Researcher: The site on mitochondrial methylmalonyl-CoA epimerase mixes hydrophobic side chains with histidines and charged groups, so a binder has to cover greasy surface without leaving polar atoms stranded.

The target sequence is MAASLFVVVSQLASVSIPGSVWKLGRLNHIAIAVPDMEKATALYRDVLGAQVSGKVPLPEHGVYTVFVELGNTKLELLHPLGEKSPIAGFLQKNKSGGMHHICIEVDDISAAIVDLKARNIRTLSAEPRIGAHGKPVMFLHPKDCDGVLVELEQA

The starting design, a 63-residue minibinder, is LSKETLQEMLLALRAAIRILEAYEEENPGGEYSKIVAEAKEVLDEALDEVIINLWYKMYVPGQ

Predicted structure:
Amino acid sequence: MAASLFVVVSQLASVSIPGSVWKLGRLNHIAIAVPDMEKATALYRDVLGAQVSGKVPLPEHGVYTVFVELGNTKLELLHPLGEKSPIAGFLQKNKSGGMHHICIEVDDISAAIVDLKARNIRTLSAEPRIGAHGKPVMFLHPKDCDGVLVELEQA
Amino acid sequence: LSKETLQEMLLALRAAIRILEAYEEENPGGEYSKIVAEAKEVLDEALDEVIINLWYKMYVPGQ
């Protein structure tokens, strides 16, 4: 009895490519560093017509935040809180502001990190940590992501 | 590195870059402009690493 080509191909695929147990989900947010929070908020609220949140200080993270709601995702406007804020350093290099990071949800962040490390993608820490939104997160190094700081967040 | 050490490095690197930028503003096309540009490039790369690591340390402090 000859084994079917389908069985042989299935066995080879099973051995050579472990099934992915994780996948990307939605774009949770795009973070934008802004030199003038009030001006940036007015652009989105008054010129572009978006719903924007109030300004919230997060001193433990060194930022003020404003969210711009777009329905399918949100923008996170970041402005420095304190001289030691990493956003202050970012704005020194990018004086007009700019995209700071993107956050993409994943269905299984632990599986994603194991797989990404096996593929030589640099992460900023060995393990996921609880982020500002209470979910496990991990950041990928921008040198492996075409200069983009990528945050993965457990959905 | 600790958050405090990264913050000190951030401030020092920013200060060094501001000094070089002040020179460039007062001496456009000046006699040291090539050396200043090269020093800024080295400092900019170091600052990039400090910024992303500090962001991570402050973003995920266990909250």
């Amino acid at each position: 009895m000859a084994a079917s080509l389908f069985v042989v191909v299935s066995q080879l695929a099973s051995v050579s490519i472990p099934g992915s147990v994780w996948k990307l989900g939605r774009l949770n947010h795009i973070a934008i560093a802004v030199p003038d929070m009030e001006k940036a908020t007015a652009l989105y609220r008054d010129v572009l017509g978006a719903q924007v949140s109030g300004k919230v200080p997060l001193p433990e993270h060194g930022v003020y935040t404003v969210f711009v709601e777009l329905g399918n995702t949100k923008l996170e406007l970041l402005h420095p809180l304190g001289e030691k804020s990493p956003i202050a350093g970012f704005l020194q290099k990018n004086k007009s502001g700019g995209m700071h990071h993107i956050c993409i949800e994943v269905d299984d962040i632990s599986a994603a990190i194991v797989d990404l490390k096996a593929r030589n993608i640099r992460t900023l820490s060995a393990e996921p940590r609880i982020g500002a939104h209470g979910k496990p997160v991990m950041f990928l190094h921008p040198k492996d992501c075409d200069g983009v700081l990528v945050e993965l967040e457990q959905a | 590195l600790s958050k405090e050490t990264l913050q000190e490095m951030l401030l020092a690197l920013r200060a060094a870059i501001r000094i070089l930028e002040a020179y460039e503003e007062e001496n456009p096309g000046g006699e040291y402009s090539k050396i200043v540009a090269e020093a800024k490039e080295v400092l900019d790369e170091a600052l990039d690493e400090v910024i992303i690591n500090l962001w991570y340390k402050m973003y995920v402090p266990g909250q």

How do they meet?

Modeller: Every judgement of binding here comes from a computed assessment of the interface, and the structures are likewise predicted, not measured. The binder's first helix lies along target residues Glu83 to Gln92, while its second helix and tail reach toward His141, Phe139 and Arg129. Mutated residues are always the binder's, and the partners they touch are the target's.

Researcher: One variant combines Arg14 to Asn, Ile51 to Val and Trp55 to His. Arg14 hydrogen-bonds to Glu83 and Gln92, Ile51 rests on Pro86 and Gly89, and Trp55 sits among Leu78, Pro86, Ile87, His100, His101 and Phe139. What happens?

Modeller: The combination is predicted to be damaging, and no reliable binding arrangement emerges. A smaller, more polar histidine probably fills the tryptophan's pocket poorly, though all three side chains shrink and any could be responsible.

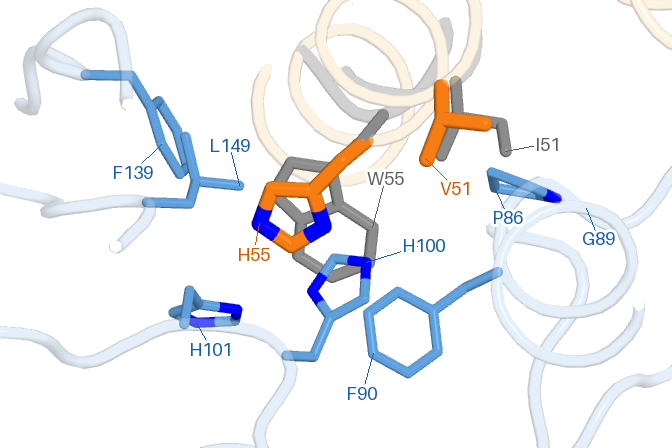
Trp55 to His and Ile51 to Val near target Pro86, His100 and Phe139, with old side chains gray, new ones orange and target residues blue. Throughout, dashed lines are the polar contacts of just the one model drawn; the description keeps to bonds found in a majority of the models.

Researcher: What about Gln7 to Leu, Leu11 to Lys and Ile52 to Leu? Gln7 touches Lys84, Leu11 touches Glu83 and Lys84, and Ile52 meets His141 and Pro142.

Modeller: These are predicted to be tolerated, and the starting design remains the current lead. Leu7 still touches Lys84, Lys11 has no lasting partner, and Leu52 adds Leu124 and Leu149. Small gains and losses may cancel.

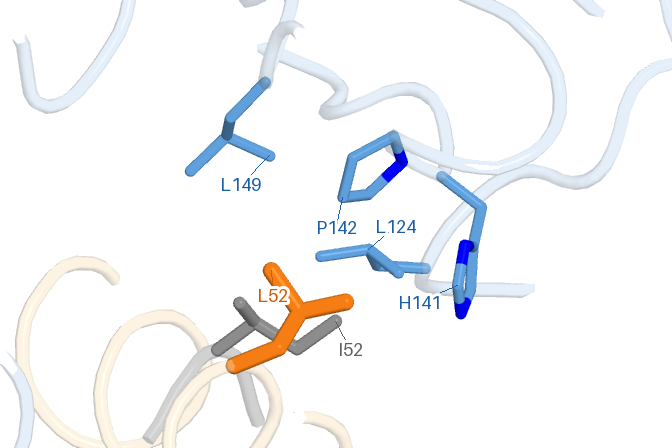
Ile52 to Leu beside target Leu124, His141, Pro142 and Leu149.

Researcher: Glu49, on the second helix, lies against His141 and hydrogen-bonds to it. How does Glu49 to Ala fare?

Modeller: It is predicted to diminish binding, leaving no dependable placement on the target. Alanine cannot hydrogen-bond through its side chain, so the link to His141 probably helps position this helix.

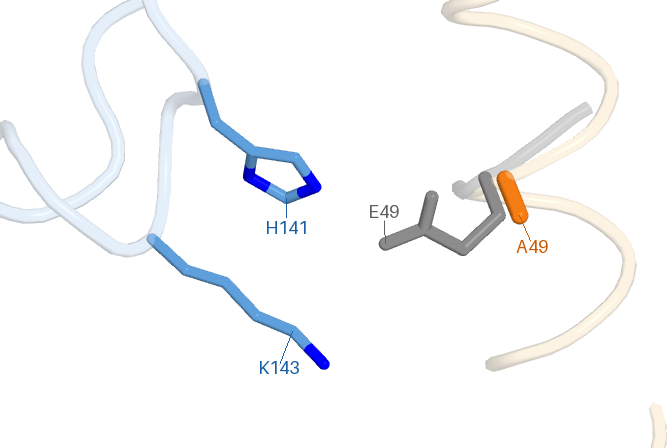
Glu49 to Ala near target His141 and Lys143.

Researcher: And Arg18 to Glu, where the first-helix arginine only grazes Gln92?

Modeller: Predicted binding hardly changes, so the mutation is not kept. Glu18 finds no consistent partner, and in this design the position seems too peripheral for a charge reversal to matter.

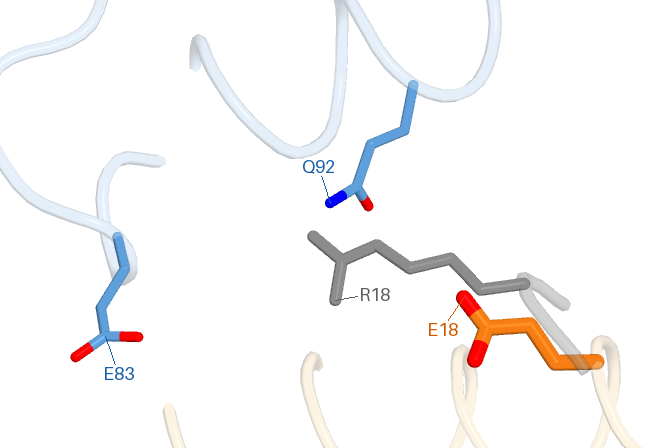
Arg18 to Glu near target Glu83 and Gln92.

Researcher: Take Asp44 to Gly, Glu49 to Lys and Ile52 to Ala. The originals supply a salt bridge to Lys93, the His141 hydrogen bond, and packing against His141 and Pro142, respectively.

Modeller: That variant is predicted to be damaging, and its position on the target is uncertain. Losing Glu49 could be enough, as the alanine variant suggests, but glycine may also loosen the helix, and Ala52 offers less hydrophobic surface.

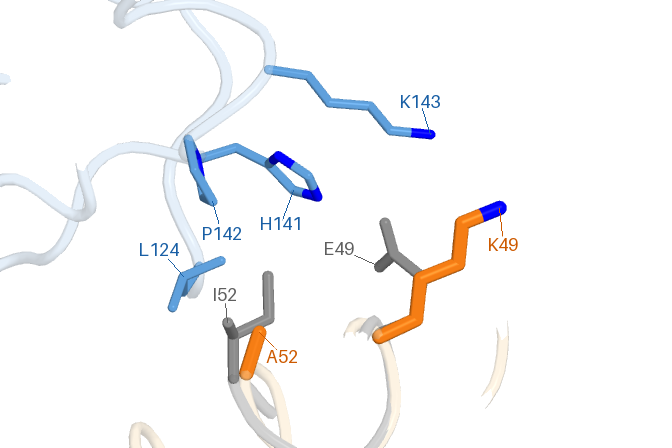
Ile52 to Ala and Glu49 to Lys, overlaid on the earlier design's pose, near target Leu124, His141, Pro142 and Lys143.

Researcher: Leu10, on the first helix, leans on Lys84. What does Leu10 to Asp do?

Modeller: It is predicted to boost binding greatly, and this variant becomes the current lead. Asp10 only brushes Ser85 and Gly89, while binder Arg18 gains a hydrogen bond to Gln92 and Arg14 loses one. The helix may settle differently without the leucine, but the contacts do not explain so large a gain.

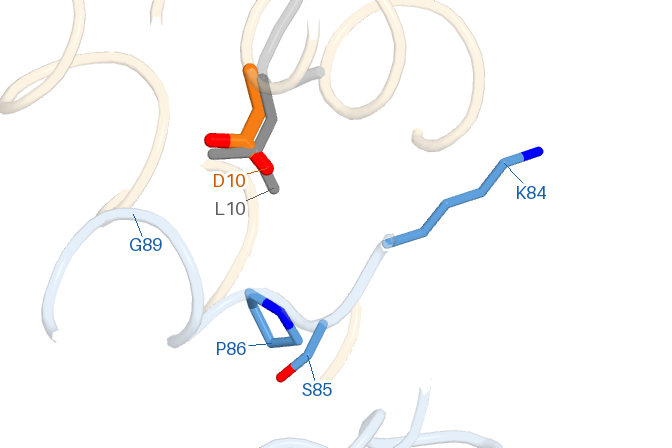
Leu10 to Asp near target Lys84, Ser85, Pro86 and Gly89.

Researcher: Consider Arg14 to Met, Ile51 to Ser and Tyr56 to Phe. Arg14 lies along Ala88, Gly89 and Gln92 and bonds to the Glu83 backbone. Ile51 now touches Gly89 and Phe90. Tyr56 covers Leu124, Ser125, Arg129 and Phe139, hydrogen-bonding to Ser125.

Modeller: Together they are predicted to be advantageous, and all three enter the current lead. Met14 keeps the packing without the Glu83 bond, Ser51 makes little contact, and Phe56 covers the same residues without a hydroxyl. The binder's Gln63 also bonds to the Ile130 backbone. Nonpolar packing may suffice at 14 and 56, but the gain cannot be assigned to one mutation.

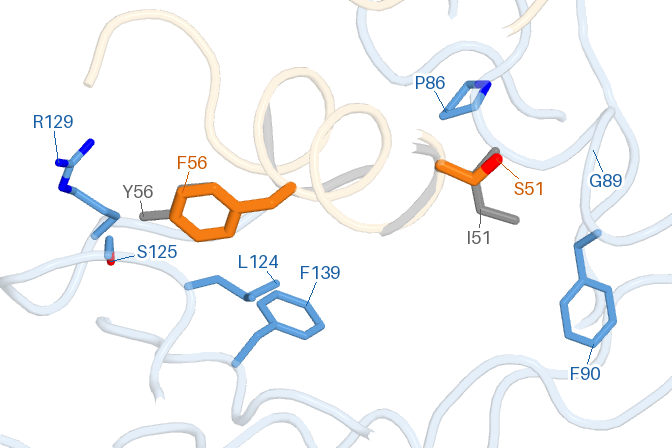
Tyr56 to Phe and Ile51 to Ser with target Pro86, Gly89, Leu124, Ser125 and Phe139.

Researcher: How about Leu11 to Gln, replacing a side chain that rests on Lys84?

Modeller: The swap is predicted to be tolerated and is not carried forward. Gln11 hydrogen-bonds to the Glu83 backbone, apparently an even trade for the lost packing.

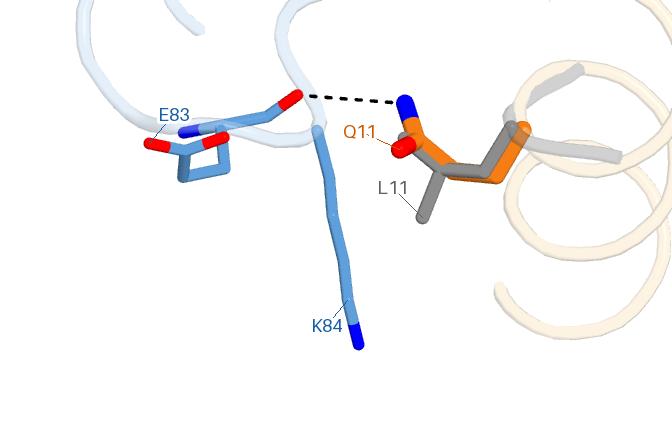
Leu11 to Gln beside target Glu83 and Lys84.

Researcher: Asp44 has no stable partner in the current lead. What comes of Asp44 to Ser?

Modeller: The prediction is essentially unchanged, so the current lead stands. Ser44 hydrogen-bonds to Lys93, but binder Glu45 loses a salt bridge to Lys143 and Gln63 loses its Ile130 bond, perhaps offsetting it.

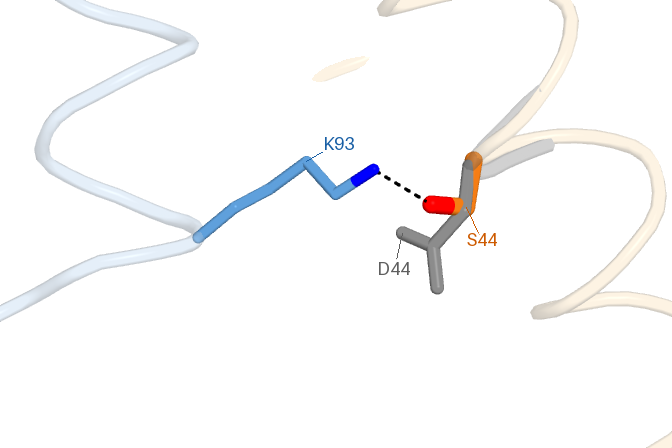
Asp44 to Ser beside target Lys93.

Researcher: And Leu54 to Trp, where the second-helix leucine sits against Pro86?

Modeller: This is predicted to diminish binding. Trp54 spreads over Lys84, Ser85 and Pro86, but binder Ile52 loses His141, Tyr59 loses Ala132, and Lys57 approaches the like-charged Arg129. The bulky ring probably shifts the helix, gaining local contact at its neighbours' expense.

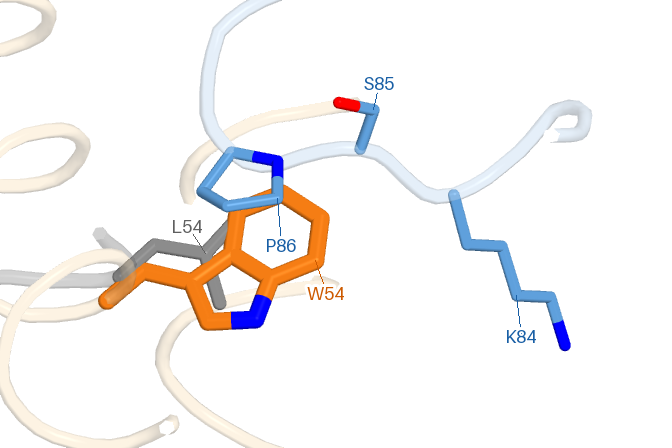
Leu54 to Trp against target Lys84, Ser85 and Pro86.

Researcher: Another variant joins Asp10 to Ala, Asp44 to Ser and Pro61 to Arg. Asp10 skims Ser85 and Gly89, Asp44 is unpartnered, and the tail's Pro61 just reaches the target's His61.

Modeller: The set is predicted to boost binding and becomes the current lead. Ala10 makes no regular contact, and Ser44 bonds to Lys93. Arg61 pairs backbone to backbone with Ile130 and bonds to the Ala132 backbone, as does binder Tyr59. Unlike proline, arginine has a backbone NH to donate, which may help the tail dock. Ser44 alone changed little, but the effects at 10 and 61 cannot be separated.

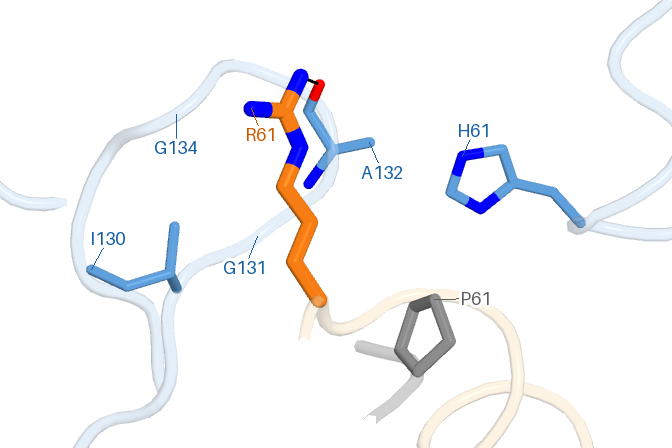
Pro61 to Arg near target His61, Ile130, Gly131 and Ala132.

Researcher: What of Arg18 to Leu, Asp48 to Gln and Glu49 to Asn? Arg18 hydrogen-bonds to Gln92, Asp48 forms a salt bridge with Lys93, and Glu49 bonds to His141.

Modeller: The predicted effect is damaging. Leu18 and Asn49 scarcely reach their partners, and Gln48 offers Lys93 only a neutral hydrogen bond. Several polar links weaken together, which probably accounts for the decline.

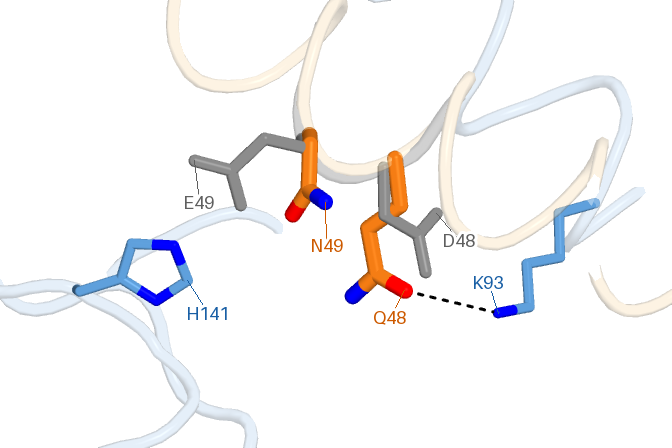
Asp48 to Gln and Glu49 to Asn with target Lys93 and His141.

Researcher: Then there are Ile35 to Leu, Ser44 to Asp and Phe56 to Tyr. Ile35 does not engage the target, Ser44 bonds to Lys93, and Phe56 covers Leu124, Ser125, Arg129 and Phe139.

Modeller: They are predicted to be tolerated, and none is kept. Neither Leu35 nor Asp44 holds a target contact, while Tyr56 bonds to Ser125 and loses Arg129. Position 44 again looks permissive.

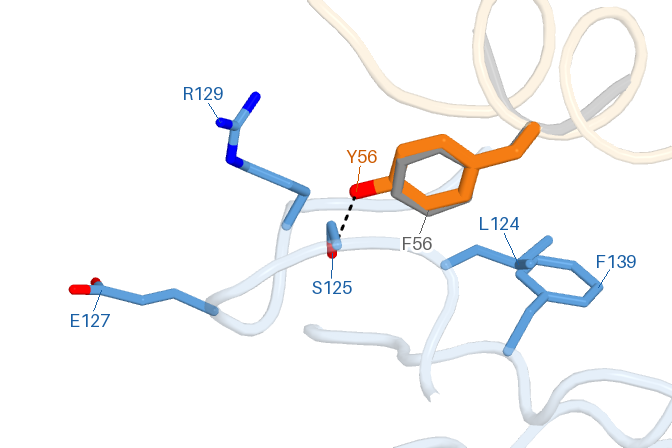
Phe56 to Tyr near target Leu124, Ser125, Arg129 and Phe139.

Researcher: How do Arg18 to Lys, Ile52 to Phe and Tyr59 to Phe fare? Arg18 bonds to Gln92, and Ile52 touches His141 and Pro142. Tyr59 nestles among Gly131, Ala132, Val137 and Phe139, hydrogen-bonding to Glu151 and the Ala132 backbone.

Modeller: This combination is predicted to diminish binding. Phe52 adds Leu124 and Leu149, while Lys18 and Phe59 keep their packing but lose their hydrogen bonds. Leaving Glu151 without the tyrosine hydroxyl is a plausible cost, though that mutation is not isolated.

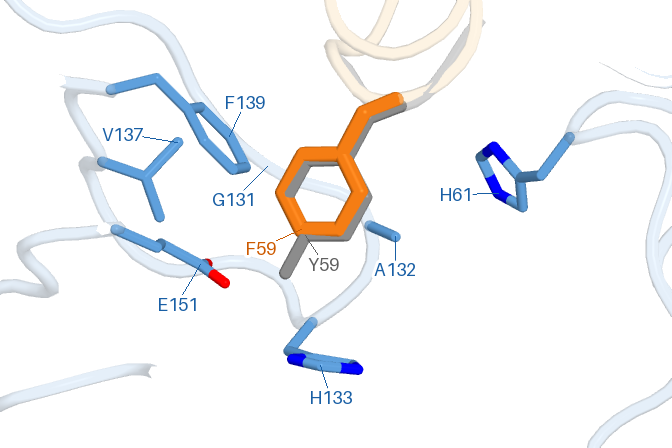
Tyr59 to Phe among target Ala132, Val137, Phe139 and Glu151.

Researcher: Met14 lies across Ala88, Gly89 and Gln92. What about Met14 to Asn?

Modeller: It is predicted to be damaging. Asn14 touches only Gln92, and binder Ser44 loses its Lys93 bond. Arginine and methionine both have long aliphatic stretches that can lie along this target helix, and asparagine is probably too short.

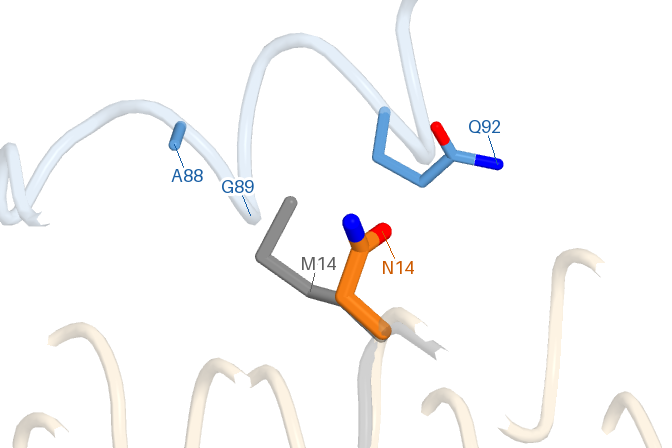
Met14 to Asn beside target Ala88, Gly89 and Gln92.

Researcher: Consider Glu49 to Leu, Tyr59 to Lys and Val60 to Gly. Glu49 bonds to His141, Tyr59 fills its pocket by Phe139 and Glu151, and Val60 rests on Arg129.

Modeller: These are predicted to diminish binding sharply. Leu49 touches His141 without a hydrogen bond, and Gly60 trades packing for a backbone bond to Arg129. Lys59 forms a salt bridge with Glu151 but gives up the ring's packing. Charge pairing seems a poor substitute for filling that pocket, although all three mutations may contribute.

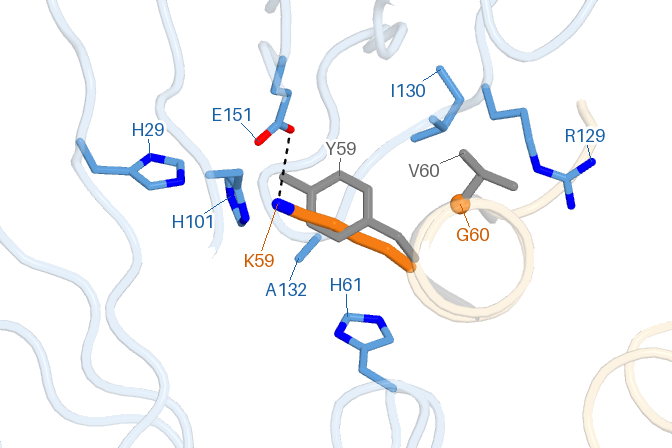
Tyr59 to Lys and Val60 to Gly near target Arg129, Ala132 and Glu151.

Researcher: And Gln7 to Thr, Asn53 to Leu and Arg61 to Tyr? Gln7 bonds to the Lys84 backbone, Asn53 brushes Leu124, and Arg61 bonds to the Ile130 and Ala132 backbones.

Modeller: The variant is predicted to be damaging. Thr7 still touches Lys84, Leu53 has no regular partner, and Tyr61 keeps the Ile130 pairing with broader packing. The bonds to Lys84 and Ala132 are gone, however, and the extra packing may not repay them.

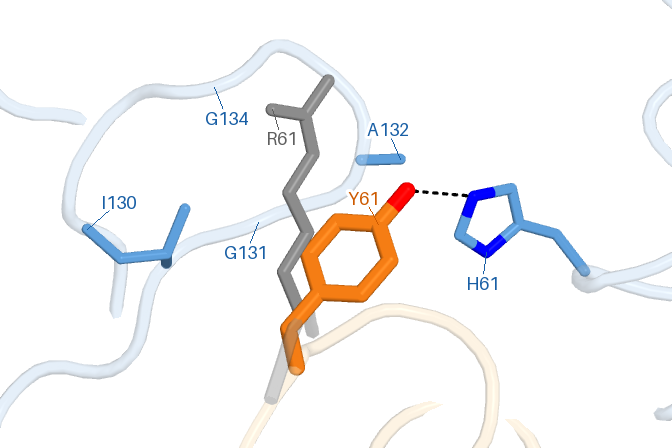
Arg61 to Tyr near target His61, Ile130, Gly131 and Ala132.

Researcher: What does Phe56 to Tyr do alone, with the phenylalanine covering Leu124, Ser125, Arg129 and Phe139?

Modeller: It is predicted to be tolerated, leaving the current lead in place. Tyr56 gains the Ser125 hydrogen bond and loses Arg129, so the shared ring seems to matter more than the hydroxyl.

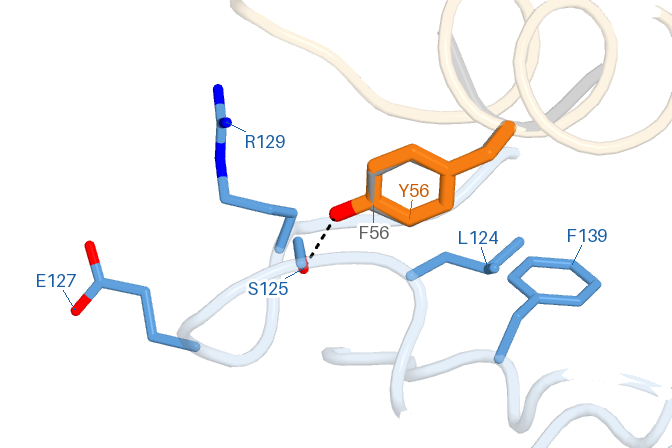
Phe56 to Tyr beside target Leu124, Ser125, Arg129 and Phe139.

Researcher: Which design comes out best overall?

Modeller: The one carrying Ala10, Met14, Ser44, Ser51, Phe56 and Arg61, which is predicted to bind far better than the start, with a confidently modelled interface.

Its sequence is LSKETLQEMALALMAAIRILEAYEEENPGGEYSKIVAEAKEVLSEALDEVSINLWFKMYVRGQ

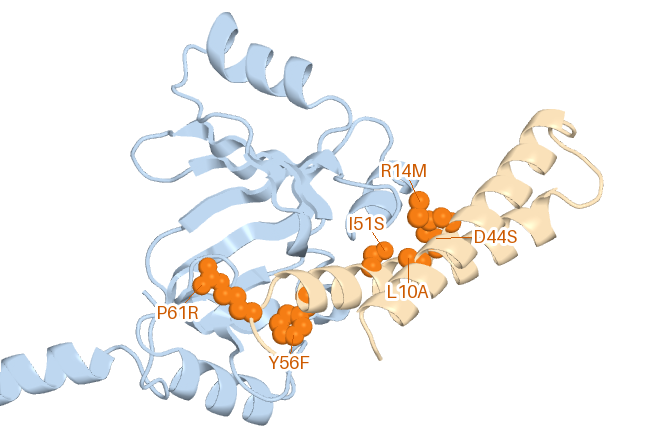
The whole final complex, with the target pale blue, the binder pale orange and side chains that differ from the start as orange spheres.

Researcher: So what does this target want from a binder?

Modeller: The predictions favor an aromatic core on the second helix: Trp55 by Pro86 and the target histidines, Phe or Tyr at 56 over Leu124, and Tyr59 reaching Glu151. Around it they favor Glu49 against His141, Ile or Leu at 52, Asp48 by Lys93, and Arg61 along the target backbone. The evidence for Asp48, Trp55, Tyr59 and Arg61 comes only from combined mutations.

On the first helix, they favor a long side chain at 14, a smaller residue than leucine at 10 and, less certainly, Arg18 and Gln7 as hydrogen-bond partners. Positions 11 and 44 are forgiving. The predictions argue against losing Glu49, shortening 14, putting tryptophan at 54, or trading the core's rings for smaller polar or charged groups.